# Tuning a minibinder against a GCN5-related N-acetyltransferase

The target is a GCN5-related N-acetyltransferase from Streptomycetaceae.

Target sequence: MRLPGAFTAIPTVTGDGVRLRAPRQEDLPGLVRAFSDERVRRFMPVPCEYTAAHAQNFIDTAPAMWRAHRAVFVLADAASDTFIGEAELLSLNELYRSAEAAFLLDAPARRLRTAVAGVRLLCRFGFEELGLTRIEAFTDLDNRAVHYVGAHAGFRKEGIARGKIPGPGGQRRDCLVAALLPGDLAPQR

Starting binder: MYFYASFDFIEMYNIVREAAKDKKEATIYMLFGDGEYIFKYKKGKFVAYYKEGDKIVKVYELR

Here is the predicted structure of the unmutated complex.
């Protein structure tokens, strides 16, 4: 297994029309837009306002996140290199060779094909470059769009984690537990 | 599209300490629940605050 902190720079990987790369200053408007979108915030802890200062902080600290073994990327269109979203592998466990995937797409880029390609590219990096053997994802049980994207990316449902996700006003929400193994990234249909 | 991301304070301590190497201090924000965590590293001290609306409370500290 190779930890994110072993990389001297945030890597760039391209596949299926999308690219994972380091955050750049040019991504700042897209970051603000993606984190401020009502459809994203529905499933996030609101009412915290996401500002340009938060986006700048993310851009500036991404190298430090990698040194501390949290693999953060911007997802970009491979042809134009324009911002699509943010993607990361976190909670890495070296002994079990496992991690969690987290993903956020900007509203203009929320096409099914693009989302599936981004999820698959992130997980391929995790398996091939980090040597992971299992990637987990947790999503709000009511976020049906994400369930659909996960299934098309090859994630298999493993169950419902009751009350796992804290929500607004002390509300607890259930989440879908899904996982992806290297064999689940079979060649595209 | 949003996947739930988990974290722990030791992971955030390591991140903010790495971010502070060049400038001797750093701050990292993380949205969570009804507000956000604010993680600060300065002068060898790590502090986590939780901000909800206008209210900010210290919730963790490490020397």
């Amino acid at each position: 297994m190779r930890l994110p902190g072993a990389f001297t720079a945030i890597p760039t990987v391209t596949g299926d029309g999308v690219r994972l790369r380091a955050p750049r200053q040019e991504d700042l408007p897209g970051l603000v837009r993606a984190f401020s979108d009502e459809r994203v915030r529905r499933f996030m802890p609101v009412p915290c306002e996401y500002t340009a200062a938060h986006a700048q902080n993310f851009i500036d600290t991404a190298p430090a996140m990698w040194r501390a073994h949290r693999a953060v990327f911007v997802l970009a269109d491979a042809a134009s290199d324009t911002f699509i979203g943010e993607a990361e592998l976190l909670s890495l466990n070296e002994l079990y060779r496992s991690a969690e995937a987290a993903f956020l797409l900007d509203a203009p880029a929320r096409r099914l094909r693009t989302a599936v390609a981004g999820v698959r590219l992130l997980c391929r990096f995790g398996f091939e470059e980090l040597g992971l053997t299992r990637i987990e994802a947790f999503t709000d049980l009511d976020n049906r769009a994400v369930h659909y994207v996960g299934a098309h990316a090859g994630f298999r449902k493993e169950g419902i984690a009751r009350g796992k996700i804290p929500g607004p006003g002390g509300q607890r929400r259930d989440c879908l537990v899904a996982a992806l193994l290297p064999g689940d990234l079979a060649p595209q249909r | 599209m949003y996947f739930y991301a988990s974290f722990d304070f030791i992971e955030m301590y390591n991140i903010v300490r790495e971010a502070a190497k060049d400038k001797k201090e750093a701050t990292i924000y993380m949205l969570f629940g009804d507000g956000e965590y604010i993680f600060k590293y300065k002068k060898g001290k790590f502090v986590a605050y939780y901000k909800e609306g206008d209210k900010i409370v210290k919730v963790y500290e490490l020397r």

Every structure and every effect on binding described here is computed, not measured.

Step 1. The first substitution is lysine in place of Gly33, a binder loop residue that only grazes the target's Pro45 and Val46. Predicted affinity holds steady, and the starting design remains the baseline. The lysine lies against target Pro45 and Pro168 but comes near Arg173, so repulsion between positive charges may cancel the added packing.

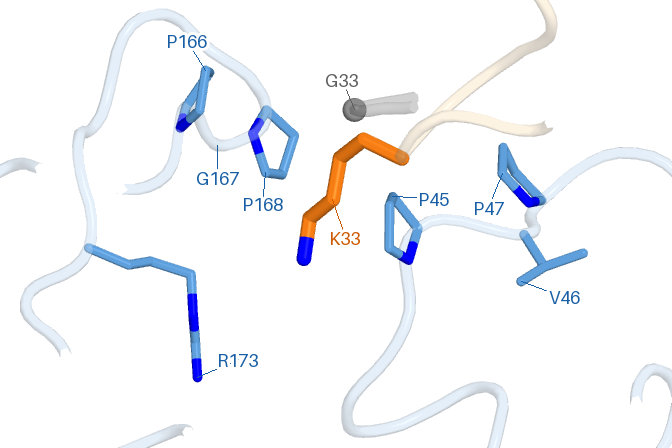
Lysine in place of Gly33 near target Pro45, Pro168 and Arg173, with the old side chain gray, the new one orange and target residues blue. These views use one predicted model apiece and draw its polar contacts as dashes; the text goes by what most predictions agree on, which may be fewer bonds.

Step 2. Next door, the binder gets lysine in place of Asp34, which rests on target Pro168. There is little change in predicted affinity, so aspartate stays. The lysine leans on target Val46 instead. Neither residue forms a salt bridge, which may explain why reversing the charge matters so little.

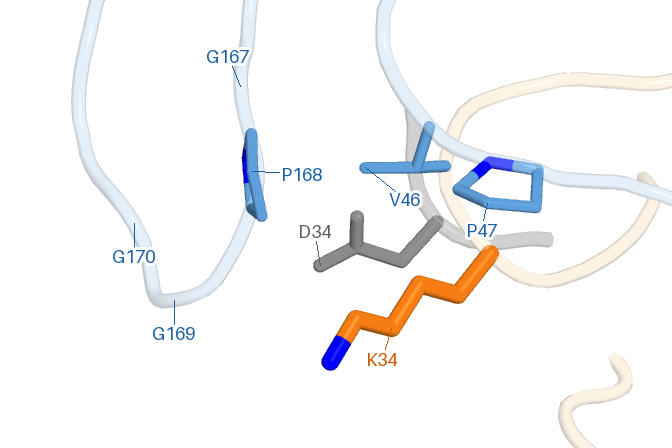
Lysine in place of Asp34, with target Val46 and Pro168.

Step 3. The binder's N-terminal loop takes valine in place of Met1, whose side chain sits against target Leu105, Val146 and Val149. Predicted affinity stays level, and the baseline is unchanged. Valine keeps those partners, adds Ala107 and makes a backbone hydrogen bond with Leu105. This nonpolar patch seems to accept either hydrophobic residue.

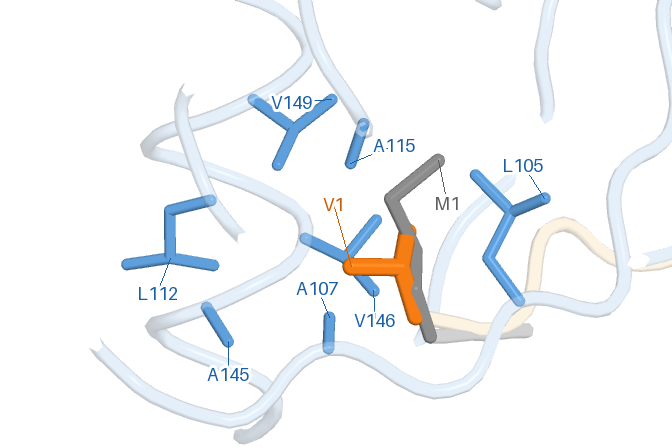
Valine in place of Met1, among target Leu105, Ala107, Val146 and Val149.

Step 4. The same loop gets arginine in place of Phe3, which contacts target Ala102, Phe103, Ala137 and Val146 and pairs its backbone with Phe103. Predicted affinity hardly moves, and phenylalanine stays. Arginine retains only the packing against Phe103. Losing so much nonpolar contact would ordinarily be costly, and the contacts do not explain the tolerance.

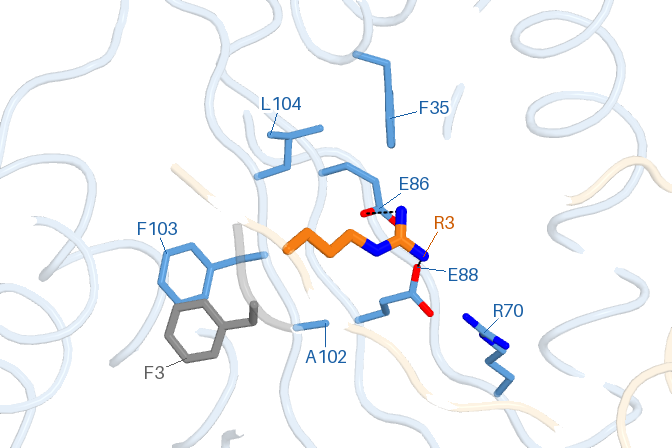
Arginine in place of Phe3, near target Ala102, Phe103 and Leu104.

Step 5. The binder's first strand takes leucine in place of Ile28 and phenylalanine in place of Tyr29. Ile28 touches target Thr61, while Tyr29 lies along His54 and Asn57 in the same target helix, with a backbone hydrogen bond to Asn57. Predicted affinity rises, making this pair the baseline. Leu28 only brushes the helix, and Phe29 keeps the packing but loses the hydrogen bond. These contacts offer no clear reason for the gain, and neither substitution can be credited alone.

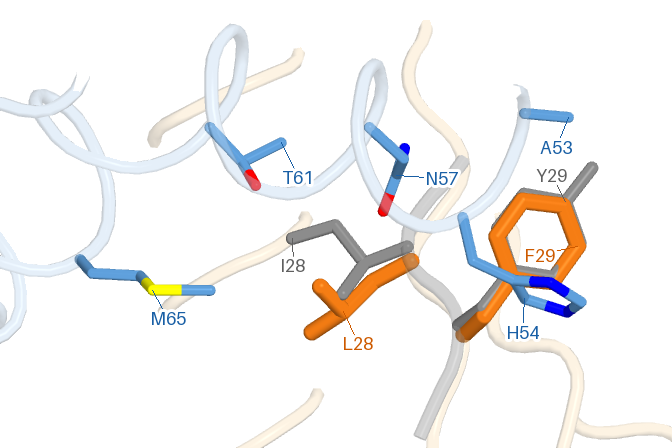
Leucine in place of Ile28 and phenylalanine in place of Tyr29, beside target His54, Asn57 and Thr61.

Step 6. Two binder side chains shrink, with aspartate in place of Glu18 and alanine in place of Phe29. Glu18, in the first helix, touches target Ala64 and forms a salt bridge and a backbone hydrogen bond with Arg67; Phe29 covers His54 and Asn57. Predicted affinity is about the same, so neither is kept. Asp18 preserves the salt bridge without the hydrogen bond, while Ala29 scarcely reaches His54. A ring at position 29 appears dispensable, though the paired change could mask a cost.

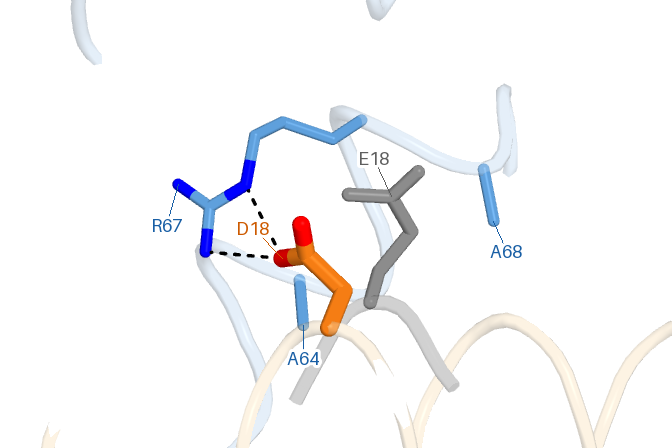
Aspartate in place of Glu18, with target Ala64, Arg67 and Ala68.

Step 7. The binder's loop receives asparagine in place of Asp34, which in this baseline only skims target Pro45, Pro47 and the stretch around Pro168. The substitution leaves predicted affinity essentially unchanged and is dropped. Asparagine makes equally faint contact, from Pro45 to Cys48. Negative, positive and neutral residues have now fared alike here, suggesting that charge at this position matters little.

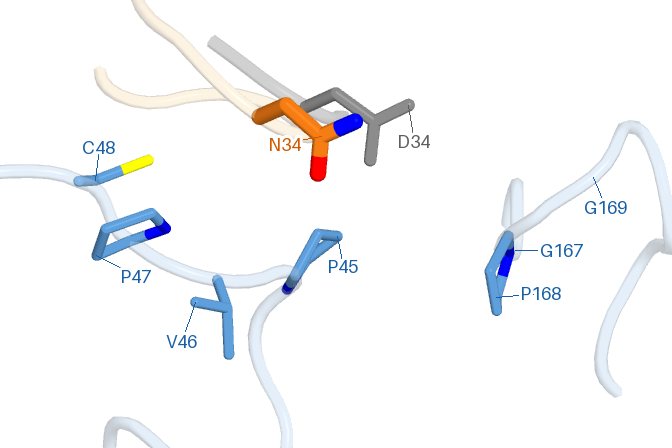
Asparagine in place of Asp34, near target Pro45, Val46, Pro47 and Cys48.

Step 8. The binder's strand gets leucine in place of Phe29, the ring lying on target His54 and Asn57. Predicted affinity rises, and Leu29 joins the baseline. Leucine touches both residues and restores the backbone hydrogen bond to Asn57. Tyrosine had that bond too, so shape probably contributes: leucine may fit this helix face better than a flat ring, while reaching farther than alanine.

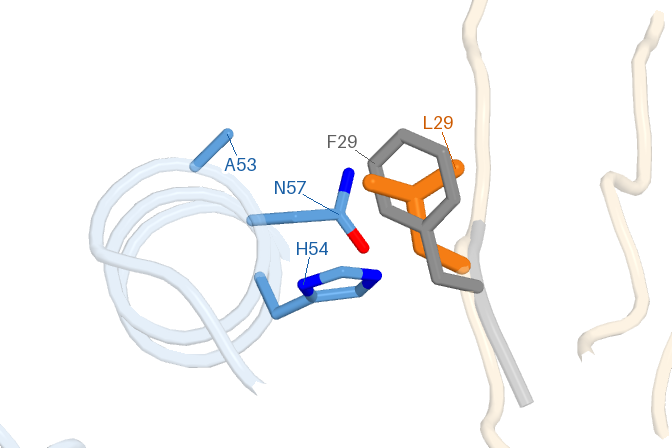
Leucine in place of Phe29, against target Ala53, His54 and Asn57.

Step 9. This step combines histidine in place of Tyr4 with aspartate in place of Glu11. The binder's Tyr4 contacts target Phe138, Lys164 and Ile165 and pairs its backbone with Phe138, while Glu11, in the first helix, forms a salt bridge with Arg70. No real shift in predicted affinity follows, and the baseline stands. His4 loses Lys164 but keeps the rest, and the shorter Asp11 finds no lasting partner. The salt bridge may be worth little, or new packing by binder Tyr2, Phe3 and Glu18 may compensate.

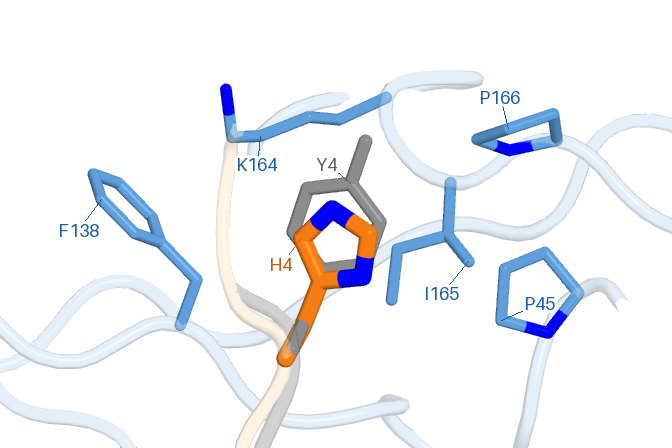
Histidine in place of Tyr4, with target Phe138, Lys164 and Ile165.

Step 10. The binder takes histidine in place of Met1 and glutamate in place of Asp22. Met1 now nestles against target Phe103, Leu105, Val146 and Val149, with a backbone hydrogen bond to Leu105, and Asp22, in the first helix, pairs with Arg67. Predicted affinity falls, and both are discarded. His1 keeps Leu105 and Val149 and reaches Arg110 and Ala115, but loses its other contacts, while Glu22 loses the salt bridge. A polar ring may suit this patch less than methionine or valine, though either substitution could be responsible.

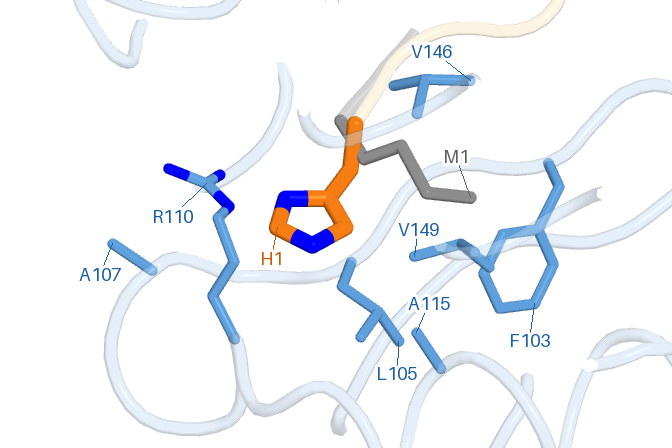
Histidine in place of Met1, near target Leu105, Arg110, Ala115 and Val149.

Step 11. The next pair is aspartate in place of Ala19 and lysine in place of Glu36. Ala19, in the binder's first helix, lightly touches target Thr61, Ala64 and Arg67, and Glu36, in a loop, hydrogen-bonds to His54. Predicted affinity falls sharply, so the baseline is retained. The variant has no reliable modelled position on the target, leaving no new contacts to interpret. Aspartate may force a charge into a tight space or unsettle its helix, and lysine cannot accept a hydrogen bond as glutamate does, but these possibilities cannot be separated.

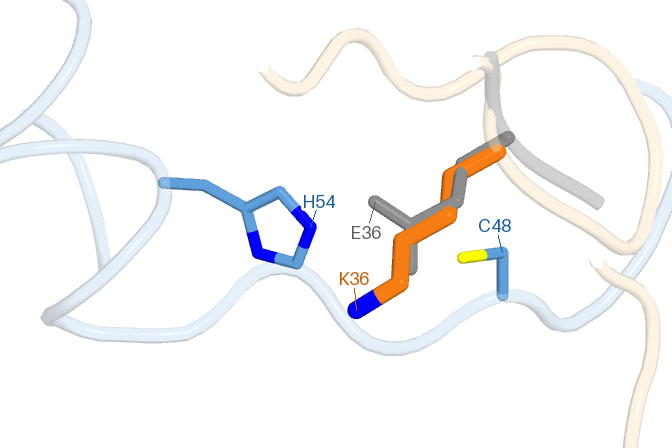
Lysine in place of Glu36 beside target Cys48 and His54, with the variant laid onto the earlier design's pose.

Step 12. The binder's first helix gets methionine in place of Ile15, which sits against target Met65 and Ala68. Predicted affinity falls, so isoleucine stays. Methionine keeps both partners and even adds Arg70, so lost contact is not the explanation. The stiffer, branched isoleucine may simply fit at a lower cost in flexibility.

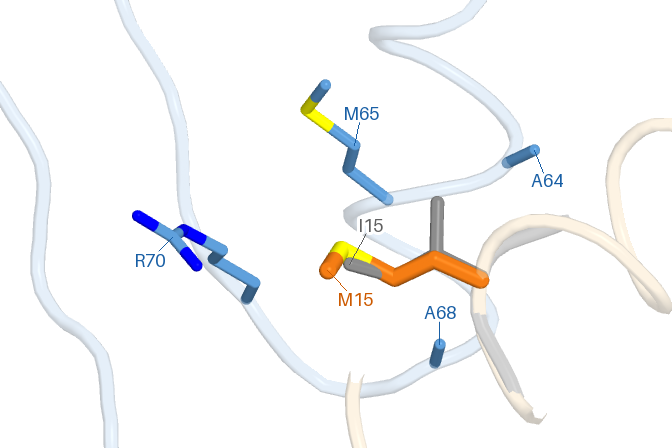
Methionine in place of Ile15, with target Met65, Ala68 and Arg70.

Step 13. The binder receives lysine in place of Ala5 and threonine in place of Met30. Ala5, in the N-terminal loop, just reaches target Arg70, Leu90 and Ala102, while Met30, in the first strand, has no lasting target contact. Predicted affinity rises, and both enter the baseline. Lys5 forms salt bridges with Glu86 and Glu88 on a target strand and lies along Leu90 and Ala102, despite the like charge of nearby Arg70. Thr30 still has no steady partner. The salt bridges are the likelier cause, but threonine, which favors strands, could help through the binder's fold.

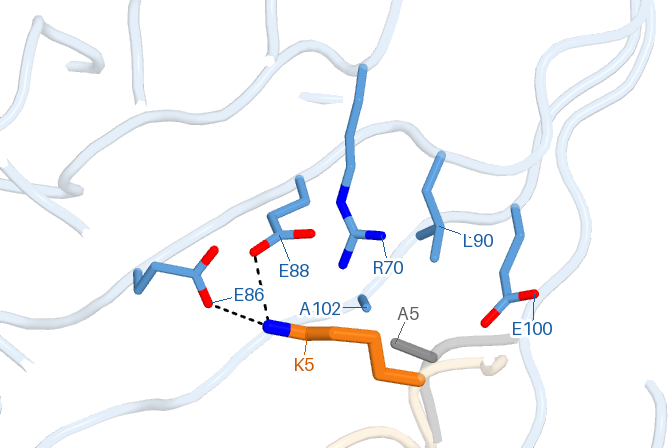
Lysine in place of Ala5, among target Arg70, Glu86, Glu88, Leu90 and Ala102.

Step 14. The N-terminal loop takes methionine in place of Tyr2 and tyrosine in place of Lys5. Tyr2 contacts target Val40, Phe43 and Met44, with a backbone hydrogen bond to Asn143, and Lys5 pairs with Glu86 and Glu88. Predicted affinity falls, and neither is carried forward. Met2 picks up Leu104 but loses Phe43 and the bond to Asn143. Tyr5 touches both glutamates and hydrogen-bonds to Glu86, but cannot offset their charge. This fits a preference for a positive residue at position 5, although the losses at position 2 may matter too.

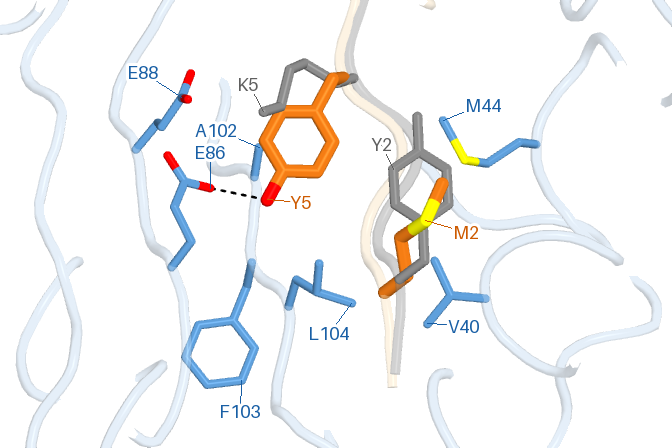
Methionine in place of Tyr2 and tyrosine in place of Lys5, near target Val40, Met44, Glu86 and Glu88.

Step 15. The loop after the binder's first strand gets valine in place of Leu31, which touches target Cys48, Tyr50 and His54. Predicted affinity rises, and Val31 is kept. Valine holds all those partners and adds Met44, while binder Tyr4 gains contact with Pro45 and Asp34 with Pro166. The smaller side chain may let the binder settle closer to the target's loops.

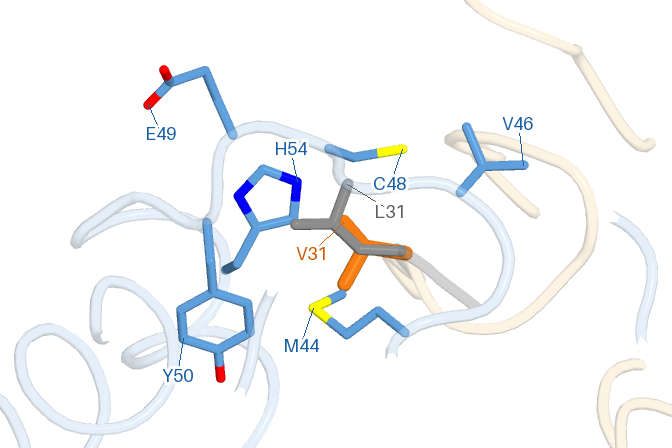
Valine in place of Leu31, among target Met44, Cys48, Tyr50 and His54.

The best design overall carries Lys5, Leu28, Leu29, Thr30 and Val31. Its predicted affinity is far above that of the starting binder, and its interface is modelled with confidence.

Final binder: MYFYKSFDFIEMYNIVREAAKDKKEATLLTVFGDGEYIFKYKKGKFVAYYKEGDKIVKVYELR

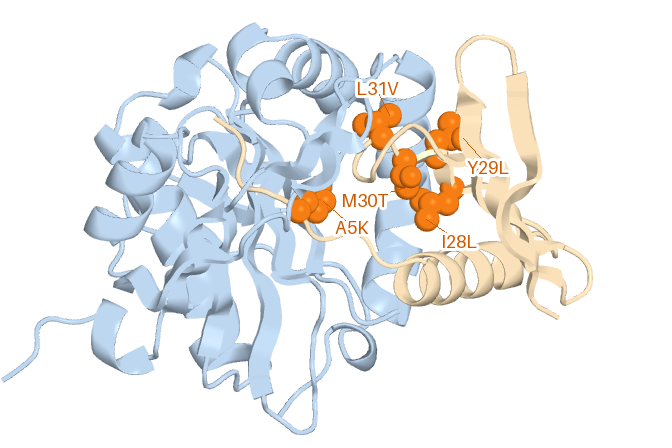
The final complex, with the target pale blue, the binder pale orange and the side chains that differ from the start as orange spheres.

Against this target, the predictions favor an extended N-terminal loop whose backbone at positions 1, 3 and 4 pairs with target Leu105, Phe103 and Phe138. Methionine or valine suits position 1, tyrosine at 2 fits against Val40, Phe43 and Met44, and lysine at 5 complements Glu86 and Glu88. Binder positions 3 and 4 make broad contact yet tolerate the changes tried.

Along the binder's helix, the predictions favor isoleucine over methionine at 15, against target Met65 and Ala68, and retain Glu18 and Asp22 facing Arg67. The clearest single gains come from compact aliphatic side chains: leucine at 29, on target His54 and Asn57, and valine at 31, beside Met44, Cys48 and Tyr50. Adding or changing charge at binder positions 33 and 34 brings no predicted benefit.

The combinations to avoid in the binder are His1 with Glu22, Met2 with Tyr5 and, above all, Asp19 with Lys36. Each was tried only as a pair, so the cautious choice is to keep the existing residues, including the small Ala19 and the Glu36 that hydrogen-bonds to target His54.